Scientist: The target is a PRC-barrel domain-containing protein from Ilumatobacter: MSEHLPHSTSYRGHDVVDPTHRLIGTISDVVFDDHGDPQWAVVDLGLLRSSHYLPVASGYMTESGEFVVPFDKKVVKSAPKVERNHVVDATVSRELERHYELT

The starting minibinder is: MSKLRKRYRKARKEFKEIAKLNGIEDKDDFKKIAIEVLKENPSKFSPSELEIIVDFLDYDDDDNEEEDEFELRLEIKIMRIVMERLMELKRRQ

This is the structural model for those sequences.
């Protein structure tokens, strides 16, 4: 069953963890697809570190408010870096799909 | 690690609130100000802490990639020092 209840505020501020519950980062923004559904999360790895995209569809939110993804921190850190305006154009989208093996 | 993670989350929230009071909401501006404050206060950090700070600046290497209690504590320390500086600047206005 798919419910269209999650919005960017449903994700912002939540910790992202790997399958062993180790901290990867914190969601700071969400990028939506053409249908208005969450597609990419912007994950902030720390004050002095960059932000990186990860695919919303690959993870799930626990009842405690942690967003669990099947990736470790190394995989997320090596994903394309988020630029100031948080835009995911076709080129970046293809890189992300290749990086996370979504295609 | 759960307590430390909660302290980290609380520190980030407080930092964003204080930065917002100083008109700073963009990630790149946070980073610039943090770097400037760190340059003004190098004696507050050990050599090993400074080495980790360089890694934080998003240099592409494969060293310590695991969640690390030391790294989280260092991030909290950096945020507190930067918050103190931002509050000092606000008082001067």
């Amino acid at each position: 069953m798919s419910e269209h209840l999650p919005h960017s505020t449903s994700y912002r501020g939540h910790d992202v963890v790997d399958p062993t519950h180790r901290l990867i980062g914190t969601i700071s923004d969400v990028v939506f697809d053409d249908h208005g559904d969450p597609q990419w999360a912007v994950v902030d790895l720390g004050l002095l570190r960059s932000s990186h995209y990860l695919p919303v569809a690959s993870g799930y939110m626990t009842e405690s408010g942690e967003f669990v993804v099947p990736f470790d921190k190394k995989v997320v850190k090596s994903a394309p870096k988020v630029e100031r305006n948080h835009v995911v154009d076709a080129t970046v989208s293809r890189e992300l799909e290749r990086h996370y093996e979504l295609t | 690690m759960s307590k430390l993670r909660k302290r980290y989350r609380k520190a980030r929230k407080e930092f964003k609130e204080i930065a917002k009071l100083n008109g700073i909401e963009d990630k790149d501006d946070f980073k610039k100000i943090a770097i400037e404050v760190l340059k003004e206060n190098p004696s507050k950090f050990s050599p090993s802490e400074l080495e980790i700070i360089v890694d934080f600046l998003d240099y592409d290497d494969d060293d310590n990639e695991e969640e690390d209690e030391f790294e989280l504590r260092l991030e909290i320390k950096i945020m507190r020092i930067v918050m103190e500086r931002l509050m000092e600047l606000k008082r001067r206005q």

Colleague: Every structure and binding outcome we discuss is a computed prediction, not a measurement.

Scientist: Does E75Q in the binder compromise recognition of the target?

Colleague: No, predicted recognition is about the same. On helix 4, either side chain rests against target G46 and hydrogen-bonds to the backbone of L47, so the charge seems dispensable. Binder K31 loses a hydrogen bond at no evident cost. The starting design remains the incumbent, our best so far.

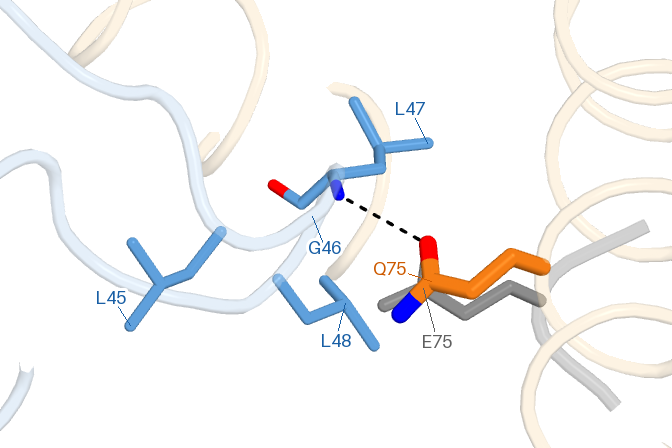
E75Q beside target L45 to L48, with the old side chain gray, the new one orange and target residues blue. In every panel, a dashed line is a polar contact in that particular model; the text goes by what most predictions agree on, which may be fewer bonds.

Scientist: Does R12E confer improved recognition?

Colleague: No, predicted recognition worsens. Arginine on helix 1 forms a salt bridge with target D44, which glutamate, itself negative, cannot replace; it only grazes target L47. Binder A34, L38 and E75 also lose packing against the target's G46 to L48 stretch.

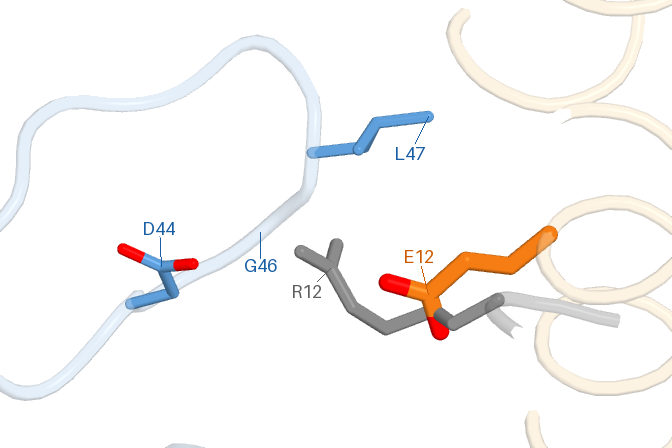
R12E with target D44, G46 and L47.

Scientist: Does binding get worse or better with Y59F+E65D?

Colleague: Most likely neither, by the predictions. Binder loop residue 59 loses a faint contact with target K77. On helix 4, residue 65 gives up target K74 and K77 for a salt bridge with R22, perhaps an even trade. Neither change is kept.

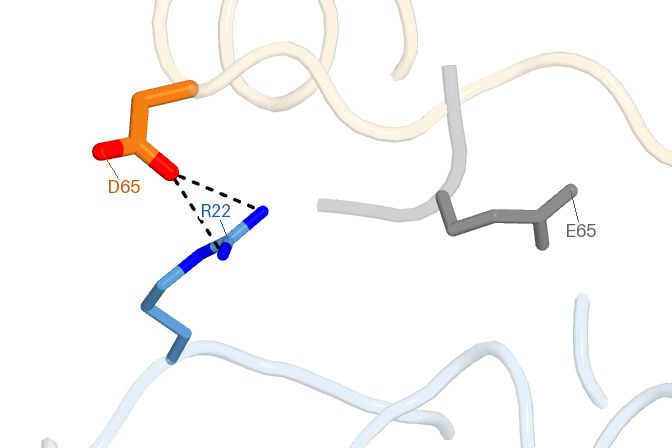
E65D with target R22, the old binder overlaid on the new pose.

Scientist: Y59F alone would impair recognition. True?

Colleague: Not true; modelled recognition stays steady. Either ring just brushes target K77, so the tyrosine hydroxyl appears to contribute little. The incumbent stands.

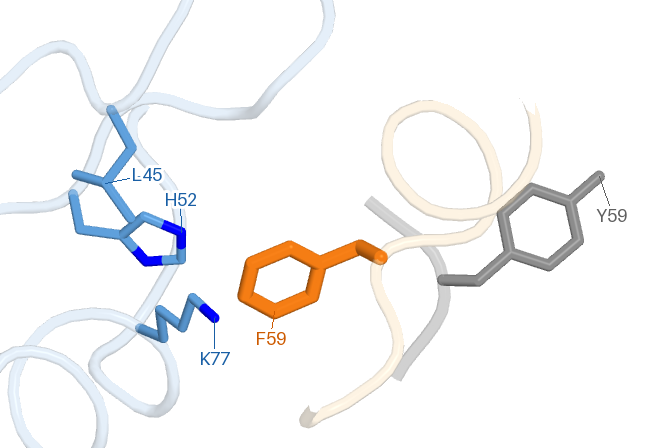
Y59F with target L45, H52 and K77.

Scientist: Characterise the effect of I53V on binding.

Colleague: Unfavourable: predicted binding suffers. Isoleucine on helix 3 only just reaches target L48, and the smaller valine has no lasting contact. Binder A34, L38 and L57 also lose their hold on target L47 and L48, suggesting that isoleucine supports the hydrophobic surface around them.

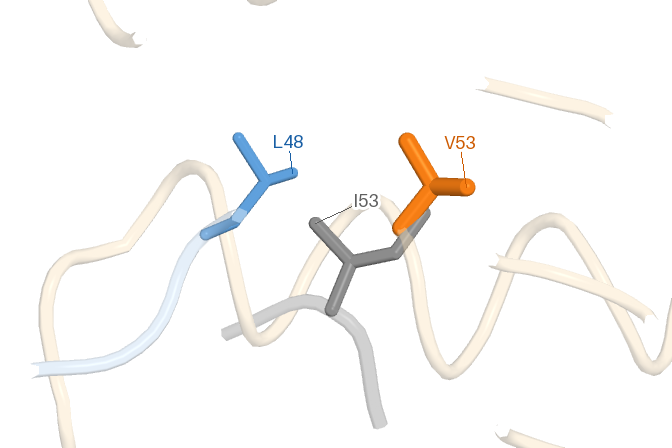
I53V with target L48.

Scientist: Assess whether D29E+Y59D damages binding.

Colleague: It doesn't; predicted binding improves, and this variant becomes the incumbent. Residue 29, on helix 2, has no stable target contact in either form. At 59, a barely engaged ring becomes an aspartate that hydrogen-bonds to target S50 and pairs with K81, while binder I53 settles against target L48. The aspartate is the likelier cause, but the changes come together, so neither can take the credit.

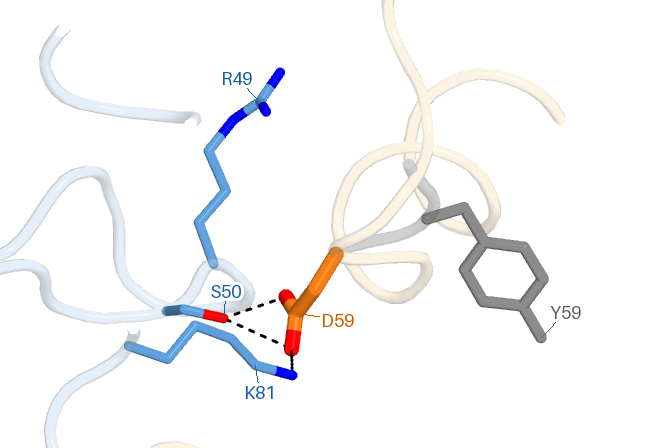
Y59D with target R49, S50 and K81.

Scientist: Does E75D compromise recognition?

Colleague: No, computed recognition improves, and the change is carried forward. The shorter acid gives up its hydrogen bond to target L47 and merely skims L45 to L47. Elsewhere, binder D63 and E65 engage target R22, and binder I78 meets target L48. Shortening this side chain may let the surrounding interface fit better.

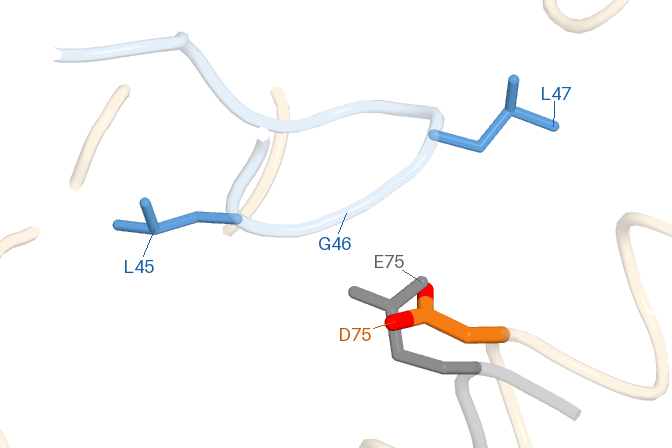
E75D with target L45, G46 and L47.

Scientist: Does F56K confer improved recognition?

Colleague: No, predicted recognition worsens greatly. Phenylalanine on helix 3 lies against target L48 and R49. Lysine still reaches both, but places a positive charge close to the arginine, which probably repels it. The newly gained contacts with target R22 and L48 also disappear.

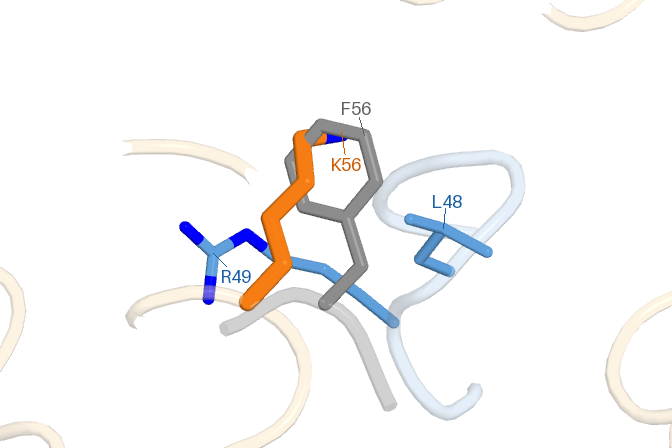
F56K with target L48 and R49.

Scientist: Is binding worse or better with D63E?

Colleague: Worse, most likely, according to the prediction. This binder loop aspartate forms a salt bridge with target R22 and leans on K74. Glutamate holds neither, and binder E65 leaves R22 too. The same charge with a longer reach apparently fits poorly.

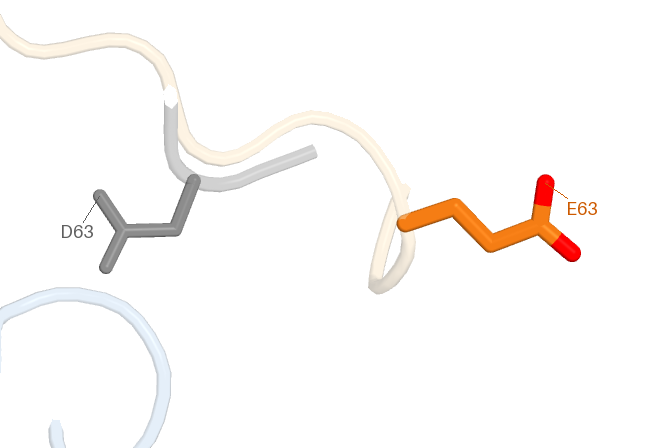
D63E, the old binder overlaid on the new pose, with no target residue close enough to draw.

Scientist: K31R would impair recognition. True?

Colleague: True, recognition is expected to be impaired. On helix 2, arginine keeps lysine's contact with target L48 and adds a hydrogen bond to its backbone, so the local contacts don't explain the result. Farther away, binder D63 loses its salt bridge with target R22.

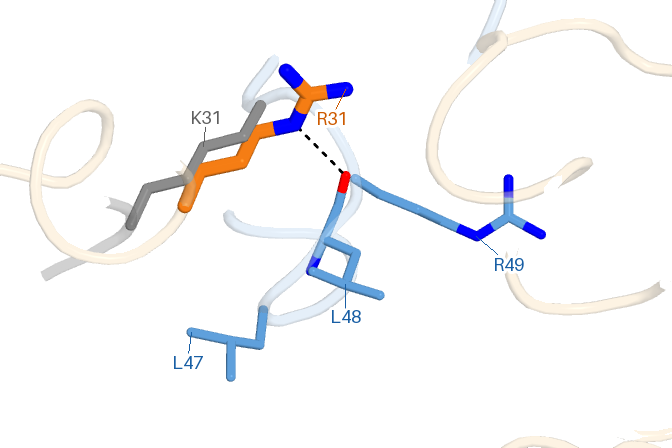
K31R with target L47, L48 and R49.

Scientist: Characterise the effect of D59E.

Colleague: Unfavourable: modelled binding suffers. Glutamate retains the salt bridge with target K81 but misses the hydrogen bond to S50, and binder D63 and E65 let go of target R22. Aspartate's length seems suited to serving S50 and K81 at once.

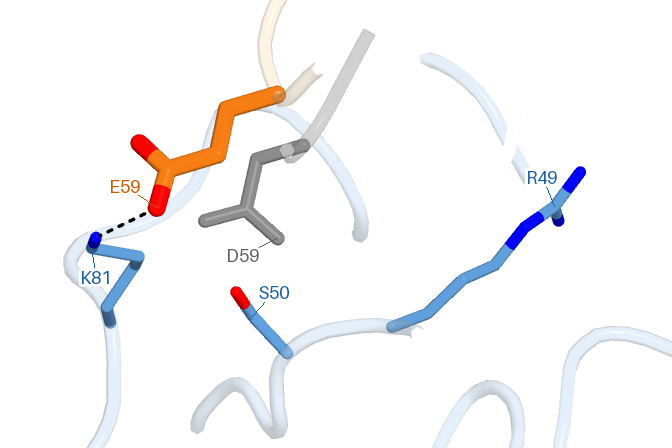
D59E with target R49, S50 and K81.

Scientist: Assess whether D63A damages binding.

Colleague: It does; predicted binding suffers. Alanine loses target R22 and K74 and only grazes K77, and binder E65 again leaves R22. Taken with D63E, this suggests that the position needs both an acid and a short reach.

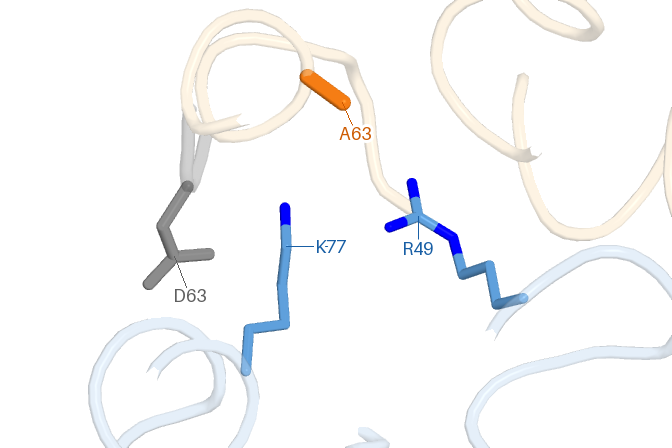
D63A with target R49 and K77, the old binder overlaid on the new pose.

Scientist: Does L72I compromise recognition?

Colleague: No, predicted recognition is essentially unaffected, and the incumbent stays. Both isomers on helix 4 sit against target L23. The salt bridge from binder D63 to target R22 goes, possibly offset by gains that include one from binder E71 to target K73.

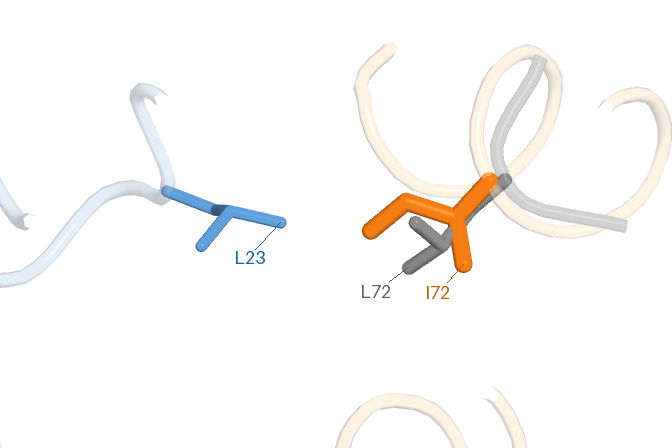
L72I with target L23.

Scientist: Does M79F confer improved recognition?

Colleague: No, computed recognition worsens. Methionine on helix 4 hardly reaches target L47, whereas phenylalanine presses against it, but binder E65 loses target R22. The rigid ring may shift the fit, though the contacts leave the cause uncertain.

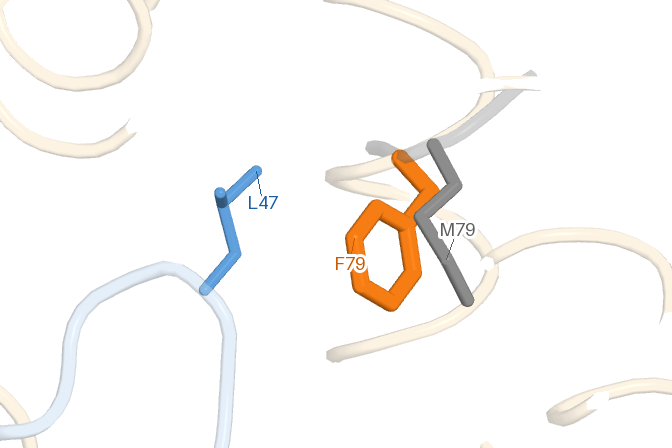
M79F with target L47.

Scientist: Does binding get worse or better with F56L+E71D?

Colleague: Worse, the prediction suggests. Residue 56 still touches target L48 and R49, and residue 71, on helix 4, still pairs with R49. However, binder L38 and I53 lose target L48, and binder D59 loses target S50. The smaller side chains may loosen the site, but neither change can be blamed individually.

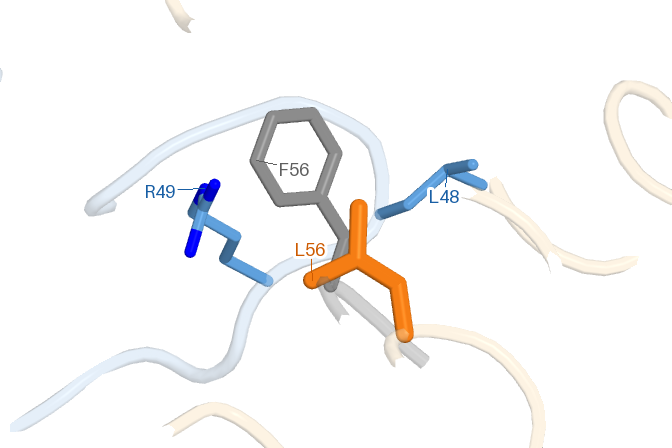
F56L with target L48 and R49.

Scientist: R5W would impair recognition. True?

Colleague: True, and the predicted loss is large. Arginine on helix 1 hydrogen-bonds to the backbone of target H21, lies along L23 and forms a salt bridge with target E66. Tryptophan touches target R22 and L23 but makes neither polar link, probably removing an anchor. Binder D59 also loses target S50, and binder D63 and E65 lose R22.

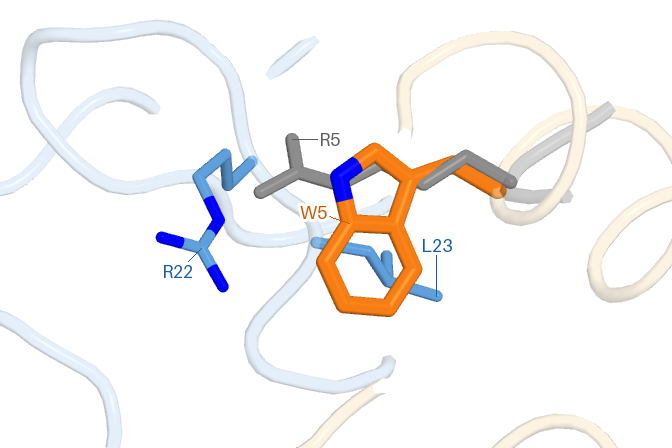
R5W with target R22 and L23, the old binder overlaid on the new pose.

Scientist: Characterise the effect of F30L.

Colleague: Favourable: predicted binding improves, and this variant becomes the incumbent. Either side chain on helix 2 only brushes target L47, so direct contact doesn't explain the gain. Binder D26 now pairs with target R84, and binder K27 rests against L47, which points to an indirect adjustment.

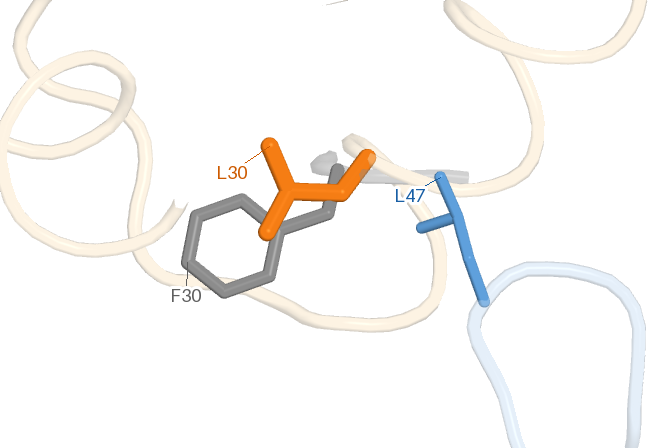
F30L with target L47.

Scientist: Which design is best overall?

Colleague: The one carrying D29E+F30L+Y59D+E75D, which has a confidently modelled interface and is predicted to bind far better than the start: MSKLRKRYRKARKEFKEIAKLNGIEDKDELKKIAIEVLKENPSKFSPSELEIIVDFLDDDDDDNEEEDEFELRLDIKIMRIVMERLMELKRRQ

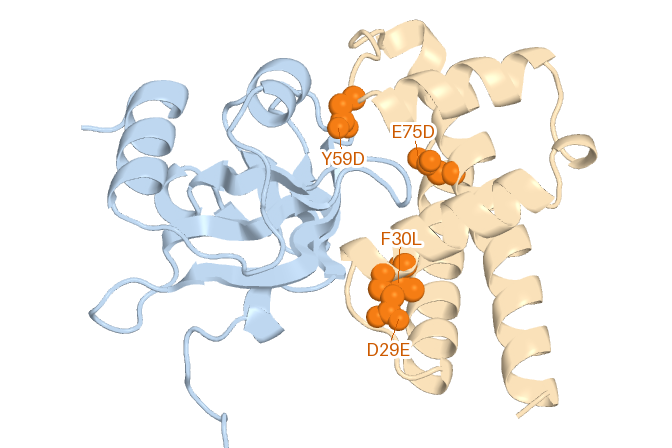
The final complex, with the target pale blue, the binder pale orange and side chains that differ from the start as orange spheres.

Scientist: What does this target want from a binder?

Colleague: The predictions favour a hydrophobic cradle for the target's loop leucines, with binder F15 and A34 against L47, and binder L38, I53, F56, L57 and I78 around L48. Binder K27 and K31 hydrogen-bond to that loop's backbone.

Around the cradle, they favour complementary charges. Basic binder residues R5, R9 and K27 meet target E66, D15 and D44, respectively. Binder acids face the target's basic residues: D59 at K81, D61 and E71 at R49, D63 and D68 at R22, and D26 at R84. Size matters too, with aspartate preferred over glutamate at binder positions 59, 63 and 75, and leucine over phenylalanine at 30.

In the binder, the predictions argue most strongly against lysine at 56 and tryptophan at 5. They also disfavour glutamate at 12, trimming I53 or D63, and enlarging K31 or M79, where an added local contact comes with a loss elsewhere.